# Antibody variants against an ANR family regulator

The target is an ANR family transcriptional regulator from Pasteurellaceae. Its site is a largely helical surface rich in charged and polar side chains, with a small aromatic patch.

Target sequence: MKQKLKDQVKFDRFKHFSEEAASLERKGDYKNASNAWSDASRNATNEINKKWCNNRADFCDRVAKKPF

Starting antibody Fv: VH: QVQLQQSGPRLVRPSQTLSLTCAISGDSISADGQYWSWIRQSPSRGLEWLGRTRYRTSWINYYAVSVKSRITVNPDTSRNQFTLQLNSVTPEDTALYYCARPLSDTLANGVLGYWGQGTLVTVSS VL: QSALTQPASVSGSPGQSITISCTGTSSDVGGLVFASWYQQHPDKAPKVLLYDVSKRPSGVSSRFSGSKSGNTASLTISGLQAEDQADYHCSSYPAVPKTVFGGGTKLTVL

The two are predicted to dock like this:
Amino acid sequence: MKQKLKDQVKFDRFKHFSEEAASLERKGDYKNASNAWSDASRNATNEINKKWCNNRADFCDRVAKKPF
Amino acid sequence: QVQLQQSGPRLVRPSQTLSLTCAISGDSISADGQYWSWIRQSPSRGLEWLGRTRYRTSWINYYAVSVKSRITVNPDTSRNQFTLQLNSVTPEDTALYYCARPLSDTLANGVLGYWGQGTLVTVSS
Amino acid sequence: QSALTQPASVSGSPGQSITISCTGTSSDVGGLVFASWYQQHPDKAPKVLLYDVSKRPSGVSSRFSGSKSGNTASLTISGLQAEDQADYHCSSYPAVPKTVFGGGTKLTVL
């Protein structure tokens, strides 16, 4: 069985946290979005996704401290 | 090896500020995205998460609703430690207080793998 | 703040298996996929036994196992030993960035 099939049948933690983070960010809840992006980063399986999540977490941190 | 060493007074009078310190060894308090938490435990309420701080581009604090009007968690990077301040205490704040950090091997930041030794704080006249 | 419900106490004899339940509300279901269990001996800090429902940290005996069904996470201790006598706390990590604990279960080994 390929790893792709196993991933399809079990809970995907990265998808869970990244979708939660994106939803919170769209609602303007940047403080909680930053936390969710940080959790997504801990669950990223490759460096590209990890960097993406870290960059989003950093962005959300800055907005939470200094709103537009 | 990561170790958390607590200090602070064990007796606090009502209306005063409870102040505890958690000193960290084997890790940096400013480690990117790392969470540093305070938890307390009482016979009537069990374990209760109070709040946490973490650093990425800045320090962000998260506090439990039950204490958010009275709590401050302060990092001190020069001493590699963080503090808990809880203002306007009452006897209901009597508890065993712990600092904690997530377990390194977990994929969720809420799994607390490293704990301080605990500080029993009594709030009494 | 959500509460996780655990039995106040359970008991068992050496060699038996026991199970401790941890039940959340429907809003805790997503958080219970990150259910964790802590063992706490008297005068000691809690120690992680399980995380992510069923995963054991390095150094934790395979006698400790975990599962989840619906809104209930379960800790099972097989081959019960005297040193297993302790308090057991379940925990979840719901969508709001906080850790939630159950009320704790005192396990007595008779």
């Amino acid at each position: 069985m390929k790893q792709k099939l196993k991933d399809q049948v079990k809970f995907d933690r990265f998808k869970h946290f990244s979708e939660e983070a994106a939803s919170l960010e769209r609602k303007g809840d940047y403080k909680n979005a930053s936390n969710a992006w940080s959790d997504a980063s801990r669950n990223a399986t490759n460096e590209i996704n990890k960097k993406w999540c870290n960059n989003r977490a950093d962005f959300c941190d800055r907005v939470a401290k200094k709103p537009f | 090896q990561v170790q958390l060493q607590q200090s602070g007074p064990r007796l606090v009078r009502p209306s005063q500020t409870l102040s505890l310190t958690c000193a960290i060894s084997g890790d940096s308090i400013s480690a990117d995205g790392q969470y540093w938490s305070w938890i307390r435990q009482s016979p009537s309420r069990g374990l209760e998460w109070l709040g946490r701080t973490r650093y990425r581009t800045s320090w962000i604090n998260y506090y439990a609703v039950s204490v958010k009007s009275r709590i401050t968690v302060n990092p001190d990077t020069s001493r590699n430690q963080f503090t808990l301040q809880l203002n306007s205490v009452t006897p209901e704040d009597t508890a065993l207080y712990y600092c904690a950090r997530p377990l390194s091997d977990t994929l969720a930041n809420g799994v607390l793998g490293y704990w301080g030794q605990g500080t029993l704080v009594t709030v009494s006249s | 703040q959500s509460a996780l419900t655990q039995p106040a106490s359970v008991s068992g004899s050496p060699g038996q298996s026991i199970t401790i339940s941890c039940t959340g509300t429907s809003s805790d279901v997503g958080g219970l996929v990150f259910a964790s269990w802590y063992q706490q001996h008297p005068d000691k800090a809690p120690k992680v036994l399980l995380y992510d429902v069923s995963k054991r940290p390095s150094g934790v005996s395979s006698r400790f196992s975990g599962s989840k069904s619906g809104n209930t996470a379960s800790l099972t201790i097989s081959g019960l030993q005297a040193e297993d006598q302790a308090d057991y706390h379940c925990s979840s990590y719901p969508a709001v960035p906080k850790t939630v604990f159950g009320g704790g279960t005192k396990l007595t080994v008779l």

All structures and binding outcomes here are computed, not measured. Numbering is sequential along each chain rather than by an antibody scheme. Each design modifies, and is compared with, the incumbent, the best design so far.

## Design 1

Heavy-chain Tyr35 (CDR-H1) touches and hydrogen-bonds to target Asn35, while heavy-chain Arg52 (CDR-H2) and Leu103 (CDR-H3) make no lasting contact. Do Tyr35→Thr, Arg52→Lys and Leu103→Gly make the binder stick better?

Prediction: Yes, binding improves, and this becomes the incumbent. Lys52 takes over the hydrogen bond to target Asn35, while Thr35 and Gly103 stay unengaged. Lysine may be the better-placed donor, but no mutation is tested alone.

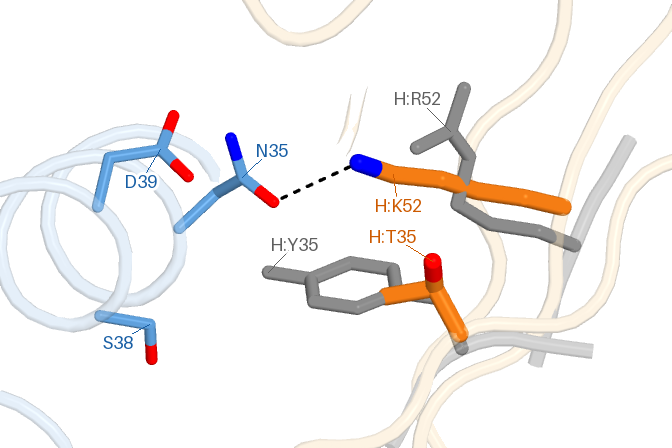
Heavy-chain Tyr35→Thr and Arg52→Lys near target Asn35, with old side chains gray, new ones orange and target residues blue. Dashes in these pictures mark polar contacts in a single prediction; the text goes by what most predictions agree on, which may be fewer bonds.

## Design 2

Heavy-chain Ile60 (CDR-H2) rests against target Lys31 and Asp61, and light-chain Phe34 (CDR-L1) against target Arg13, His16 and Phe17. With Ile60→Val and Phe34→Tyr, is the binder stronger or weaker?

Prediction: Neither; it is comparable, and the incumbent stays. Valine loses target Asp61 while tyrosine adds target Phe11, small changes that may cancel.

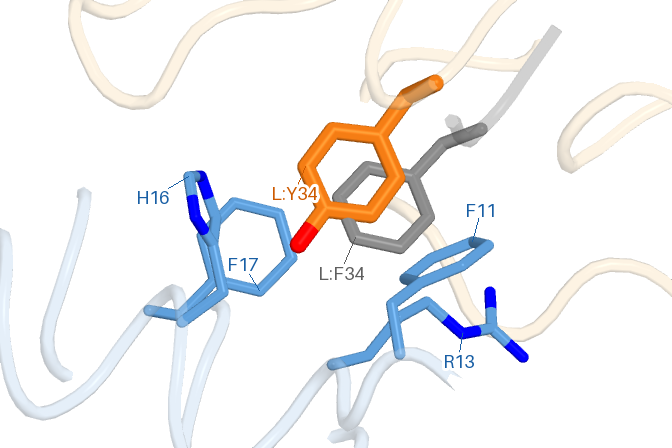
Light-chain Phe34→Tyr beside target Phe11, Arg13, His16 and Phe17.

## Design 3

Heavy-chain Arg54 (CDR-H2) hydrogen-bonds to target Ser34 and forms a salt bridge with Asp61. Heavy-chain Leu107 (CDR-H3) grazes target Arg42. Would Arg54→Gly and Leu107→His help or hurt?

Prediction: They hurt. The complex cannot be placed reliably, so its contacts are unknown. Losing arginine's polar bonds is a plausible cause.

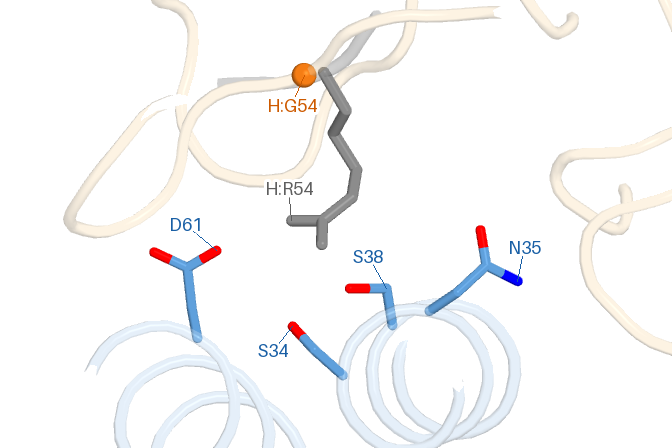
Heavy-chain Arg54→Gly near target Ser34 and Asp61.

## Design 4

Heavy-chain Arg56 (CDR-H2) hydrogen-bonds to target Asn54, touches Ala57 and pairs with the charge of Asp58. Heavy-chain Asp32 (CDR-H1) has no stable contact. Does binding get worse or better with Asp32→Glu and Arg56→Gln?

Prediction: Far better, most likely, and both mutations carry forward. Gln56 hydrogen-bonds to target Asn54 and Asp58 and lies against Ala57 and Asp61, while heavy-chain Glu32 brushes target Asn54. Target Asp61 loses its salt bridge to heavy-chain Arg54 but gains a backbone hydrogen bond from heavy-chain Thr57. The shorter, neutral glutamine may let the loop settle against the helix.

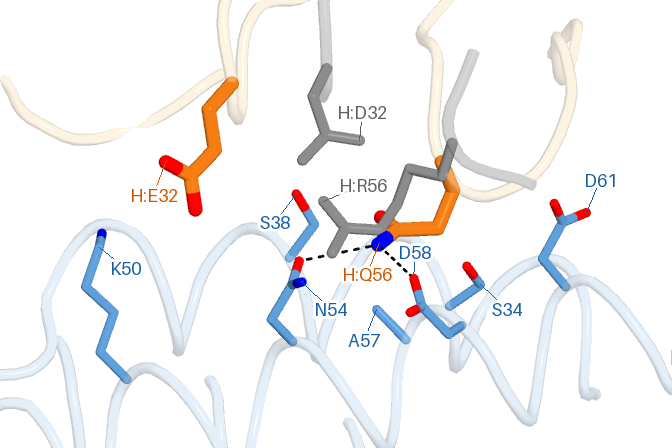
Heavy-chain Arg56→Gln and Asp32→Glu near target Asn54, Ala57, Asp58 and Asp61.

## Design 5

Heavy-chain Ser58 (CDR-H2) hydrogen-bonds to target Asp61 through both backbone and side chain, and touches Lys65. The backbone of heavy-chain Leu107 bonds to target Asn43. Could Ser58→Ala and Leu107→Asp give a tighter hold?

Prediction: No, a looser hold. Ala58 only skims target Asp61 and Lys65, and Asp107 does likewise with target Arg42 and Asn43. The missing hydrogen bonds probably explain the decline.

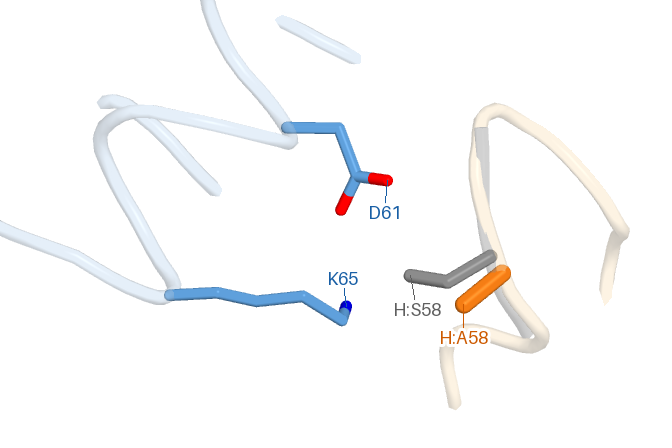
Heavy-chain Ser58→Ala beside target Asp61 and Lys65.

## Design 6

Heavy-chain Gln34 (CDR-H1) grazes target Arg42, heavy-chain Gln56 bonds to target Asn54 and Asp58, and light-chain Pro97 (CDR-L3) rests on target Asn35. Do Gln34→Ile, Gln56→Arg and Pro97→Gly improve binding?

Prediction: No, they make it far worse. Ile34 stays peripheral and Gly97 scarcely reaches target Asn35. Arg56 bonds to target Ser38 and Asn54 and forms a salt bridge with Asp58, but heavy-chain Arg54 loses its contacts with target Asn35 and the Ser34 backbone. The longer arginine may displace its neighbours, and glycine may loosen CDR-L3.

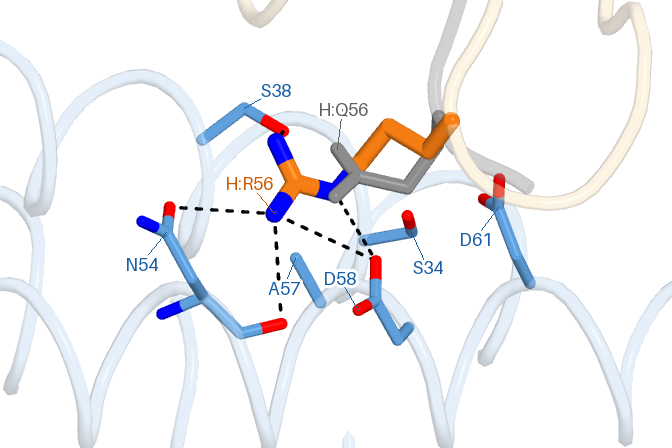
Heavy-chain Gln56→Arg near target Ser38, Asn54 and Asp58.

## Design 7

Heavy-chain Glu32 brushes target Asn54, heavy-chain Gln56 bonds to target Asn54 and Asp58, and heavy-chain Leu107 to target Asn43. Would Glu32→Asp, Gln56→Lys and Leu107→Asn make a stronger or weaker binder?

Prediction: Much weaker. Lys56 trades glutamine's hydrogen bonds for a salt bridge with target Asp58, and Asp32 puts a negative charge near that same acid. Asn107 keeps the backbone bond, so the lost bonds and the repulsion are likelier causes.

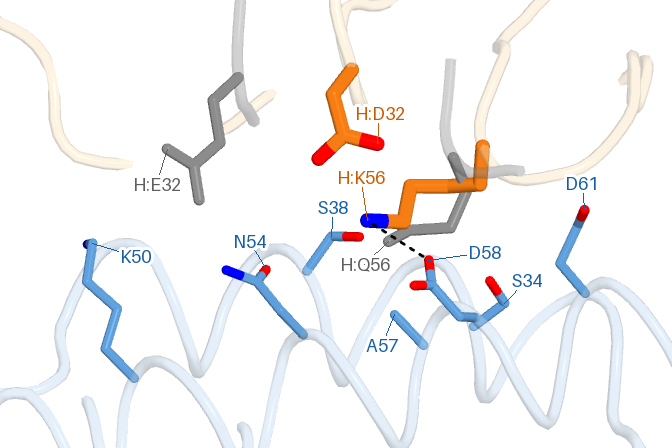
Heavy-chain Gln56→Lys and Glu32→Asp near target Asn54 and Asp58.

## Design 8

Light-chain Val96 (CDR-L3) sits against target Asn35 and Ala36, while heavy-chain Gln56 links target Asn54 and Asp58. Would Val96→Asn with Gln56→Arg help or hurt the interaction?

Prediction: Hurt. Asn96 adds hydrogen bonds to target Glu20 and Asn35, and Arg56 pairs with target Asp58. However, heavy-chain Arg54 again loses target Asn35 and the Ser34 backbone, and heavy-chain Gly33 loses its bond to target Arg42. These losses seem to outweigh the gains.

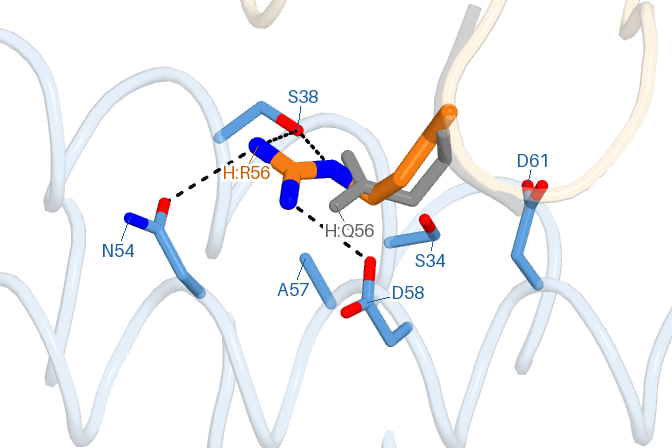
Heavy-chain Gln56→Arg among target Ser34, Asn54 and Asp58.

## Design 9

Light-chain Pro97 touches target Asn35, and heavy-chain Gln56 bonds to target Asn54 and Asp58. Is binding worse or better with Pro97→Ala and Gln56→Arg?

Prediction: Worse, most likely. Alanine preserves proline's contact, while Arg56 forms its salt bridge and heavy-chain Arg54 suffers the same losses. The recurrence implicates Arg56, although it never changes alone.

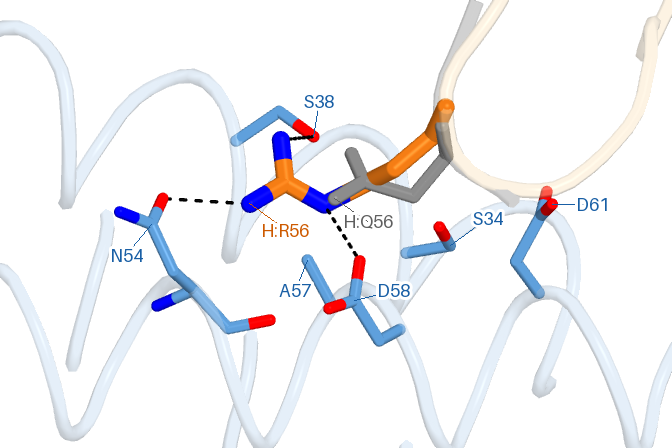
Heavy-chain Gln56→Arg beside target Asn54, Ala57 and Asp58.

## Design 10

Light-chain Asp52 (CDR-L2) forms a salt bridge with target Arg13, and heavy-chain Gln34 skims target Arg42. Could Asp52→Tyr and Gln34→Tyr tighten the hold?

Prediction: No, it loosens. Tyr52 lies against target Arg13 and hydrogen-bonds to Asn43, while heavy-chain Tyr34 leans on target Arg42. The extra packing apparently cannot replace the charge pair.

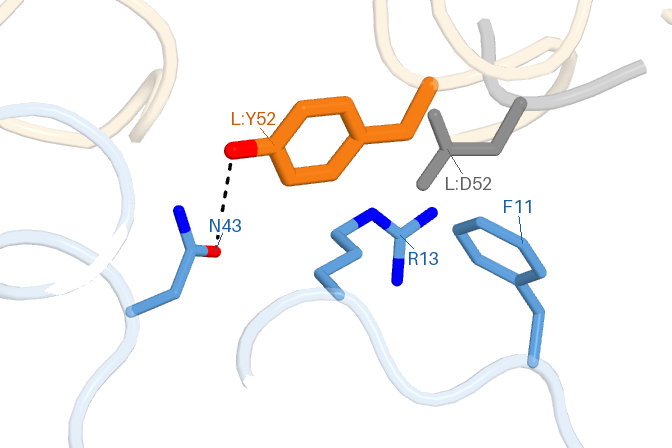
Light-chain Asp52→Tyr near target Arg13 and Asn43.

## Design 11

Heavy-chain Thr57 and Ser58 both hydrogen-bond to target Asp61, with the threonine also touching target Asp58 and Arg62. Light-chain Pro97 meets target Asn35. Do Thr57→Gly, Ser58→Thr and Pro97→Gly make the binder stick better?

Prediction: No, binding is far worse. Thr58 bonds to target Asp61 and Lys65, but both glycines make only faint contact, and heavy-chain Gln56 loses its bond to target Asp58. Glycine's flexibility and missing side chain may unsettle both loops.

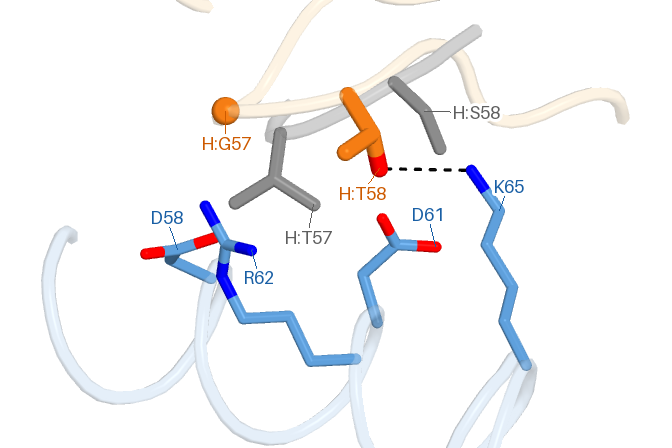
Heavy-chain Thr57→Gly and Ser58→Thr beside target Asp58, Asp61, Arg62 and Lys65.

## Design 12

Heavy-chain Arg54 bonds to the backbone and side chain of target Ser34 and touches Asn35, while heavy-chain Ser58 bonds to target Asp61. Do Arg54→Leu and Ser58→Glu leave a stronger or weaker binder?

Prediction: Much weaker. No dependable structure emerges, but leucine cannot supply arginine's hydrogen bonds, and glutamate might repel target Asp61.

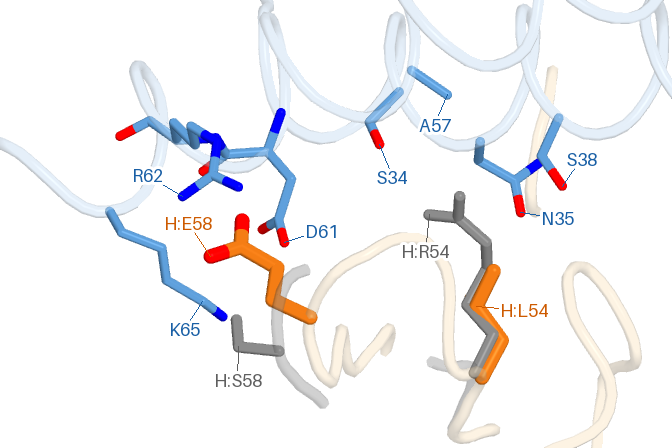
Heavy-chain Arg54→Leu and Ser58→Glu, laid onto the incumbent's pose, near target Ser34 and Asp61.

## Design 13

Neither heavy-chain Gly110 (CDR-H3) nor light-chain Ala95 (CDR-L3) consistently touches the target. Would Gly110→Asp and Ala95→Gly help or hurt?

Prediction: They help, giving a new incumbent. Asp110 forms a salt bridge with target Arg13. Gly95 merely brushes target Glu20, but neighbouring light-chain Val96 gains a backbone bond to that residue and packs against it and target Asn32. Both the charge pair and a repositioned loop may contribute.

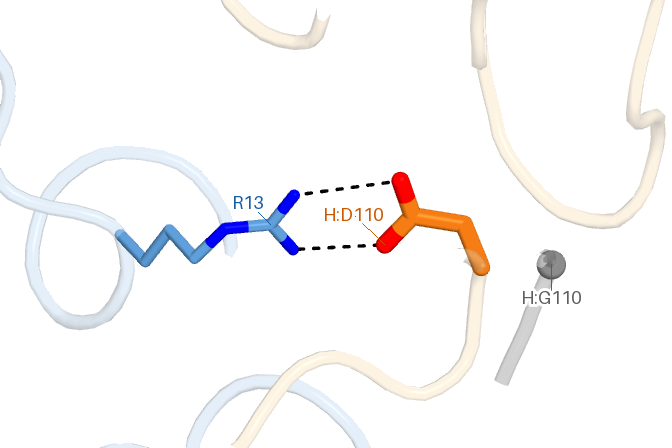
Heavy-chain Gly110→Asp beside target Arg13.

## Design 14

Heavy-chain Gly33 (CDR-H1) grazes target Ser38 and Arg42, and light-chain Ser54 (CDR-L2) has no lasting contact. Does binding get worse or better with Gly33→Tyr and Ser54→Asn?

Prediction: Most likely neither, so the incumbent stays. Tyr33 hydrogen-bonds to target Ser41 and touches Arg42 and Lys50, while the light-chain asparagine remains unengaged. The contacts do not explain the lack of gain.

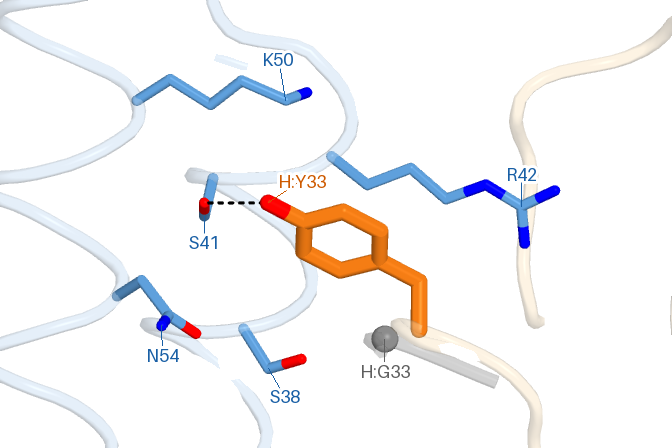
Heavy-chain Gly33→Tyr near target Ser41, Arg42 and Lys50.

## Design 15

Heavy-chain Ala108 (CDR-H3) skims target Arg13 and Arg42, and light-chain Val96 nestles among target Glu20, Asn32, Asn35 and Ala36. Could Ala108→Trp and Val96→Asn give a tighter hold?

Prediction: No, a looser one. Trp108 hardly reaches target Arg42, and Asn96 bonds to target Asn35 but loses Asn32. Heavy-chain Leu107 loses its bond to target Asn43 and light-chain Val33 its contact with target Phe11, perhaps because tryptophan crowds nearby loops.

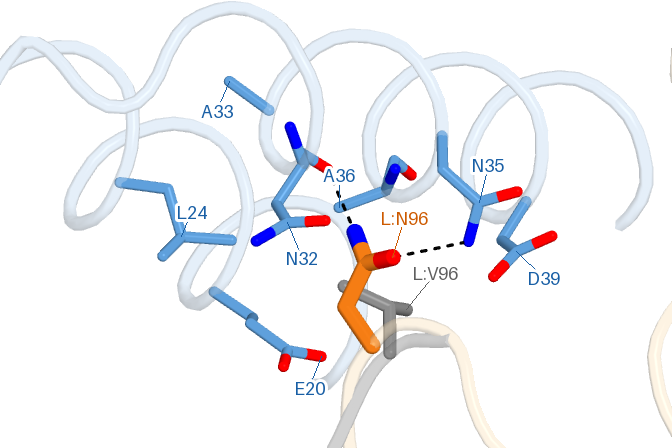
Light-chain Val96→Asn among target Glu20, Asn32, Asn35 and Ala36.

## What does this target want from a binder?

Design 13 is the best overall and is predicted to bind far better than the start. It carries heavy-chain Asp32→Glu, Tyr35→Thr, Arg52→Lys, Arg56→Gln, Leu103→Gly and Gly110→Asp, plus light-chain Ala95→Gly.

Final sequence: VH: QVQLQQSGPRLVRPSQTLSLTCAISGDSISAEGQTWSWIRQSPSRGLEWLGKTRYQTSWINYYAVSVKSRITVNPDTSRNQFTLQLNSVTPEDTALYYCARPGSDTLANDVLGYWGQGTLVTVSS VL: QSALTQPASVSGSPGQSITISCTGTSSDVGGLVFASWYQQHPDKAPKVLLYDVSKRPSGVSSRFSGSKSGNTASLTISGLQAEDQADYHCSSYPGVPKTVFGGGTKLTVL

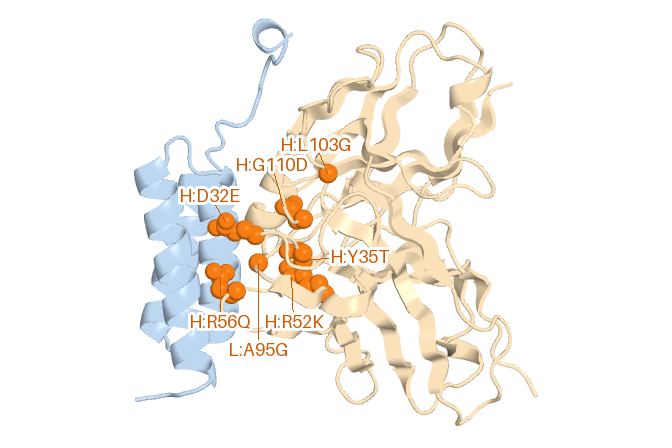
The final complex, with the target pale blue, the binder pale orange and side chains that differ from the start as orange spheres.

Because the mutations come in groups, preferences at single positions are inferences. In CDR-H2, the predictions favor neutral hydrogen-bonding side chains, heavy-chain Gln56, Thr57 and Ser58, along target Asn54, Asp58 and Asp61. Beside them, the long donors heavy-chain Lys52 and Arg54 reach target Asn35 and Ser34.

They also favor two acids around target Arg13, light-chain Asp52 and heavy-chain Asp110, and compact light-chain Val96 against target Ala36. The aromatic light-chain Phe34 and Tyr93 cover target Phe17, while heavy-chain Asn109 bonds to target Asp39 and Arg42.

The predictions argue against a positive charge at heavy-chain 56 despite the acid opposite, against removing heavy-chain Arg54 or light-chain Asp52, and against glycine at heavy-chain 57 or light-chain 97. Designs that add aromatic bulk at the edge of the interface show no predicted gain.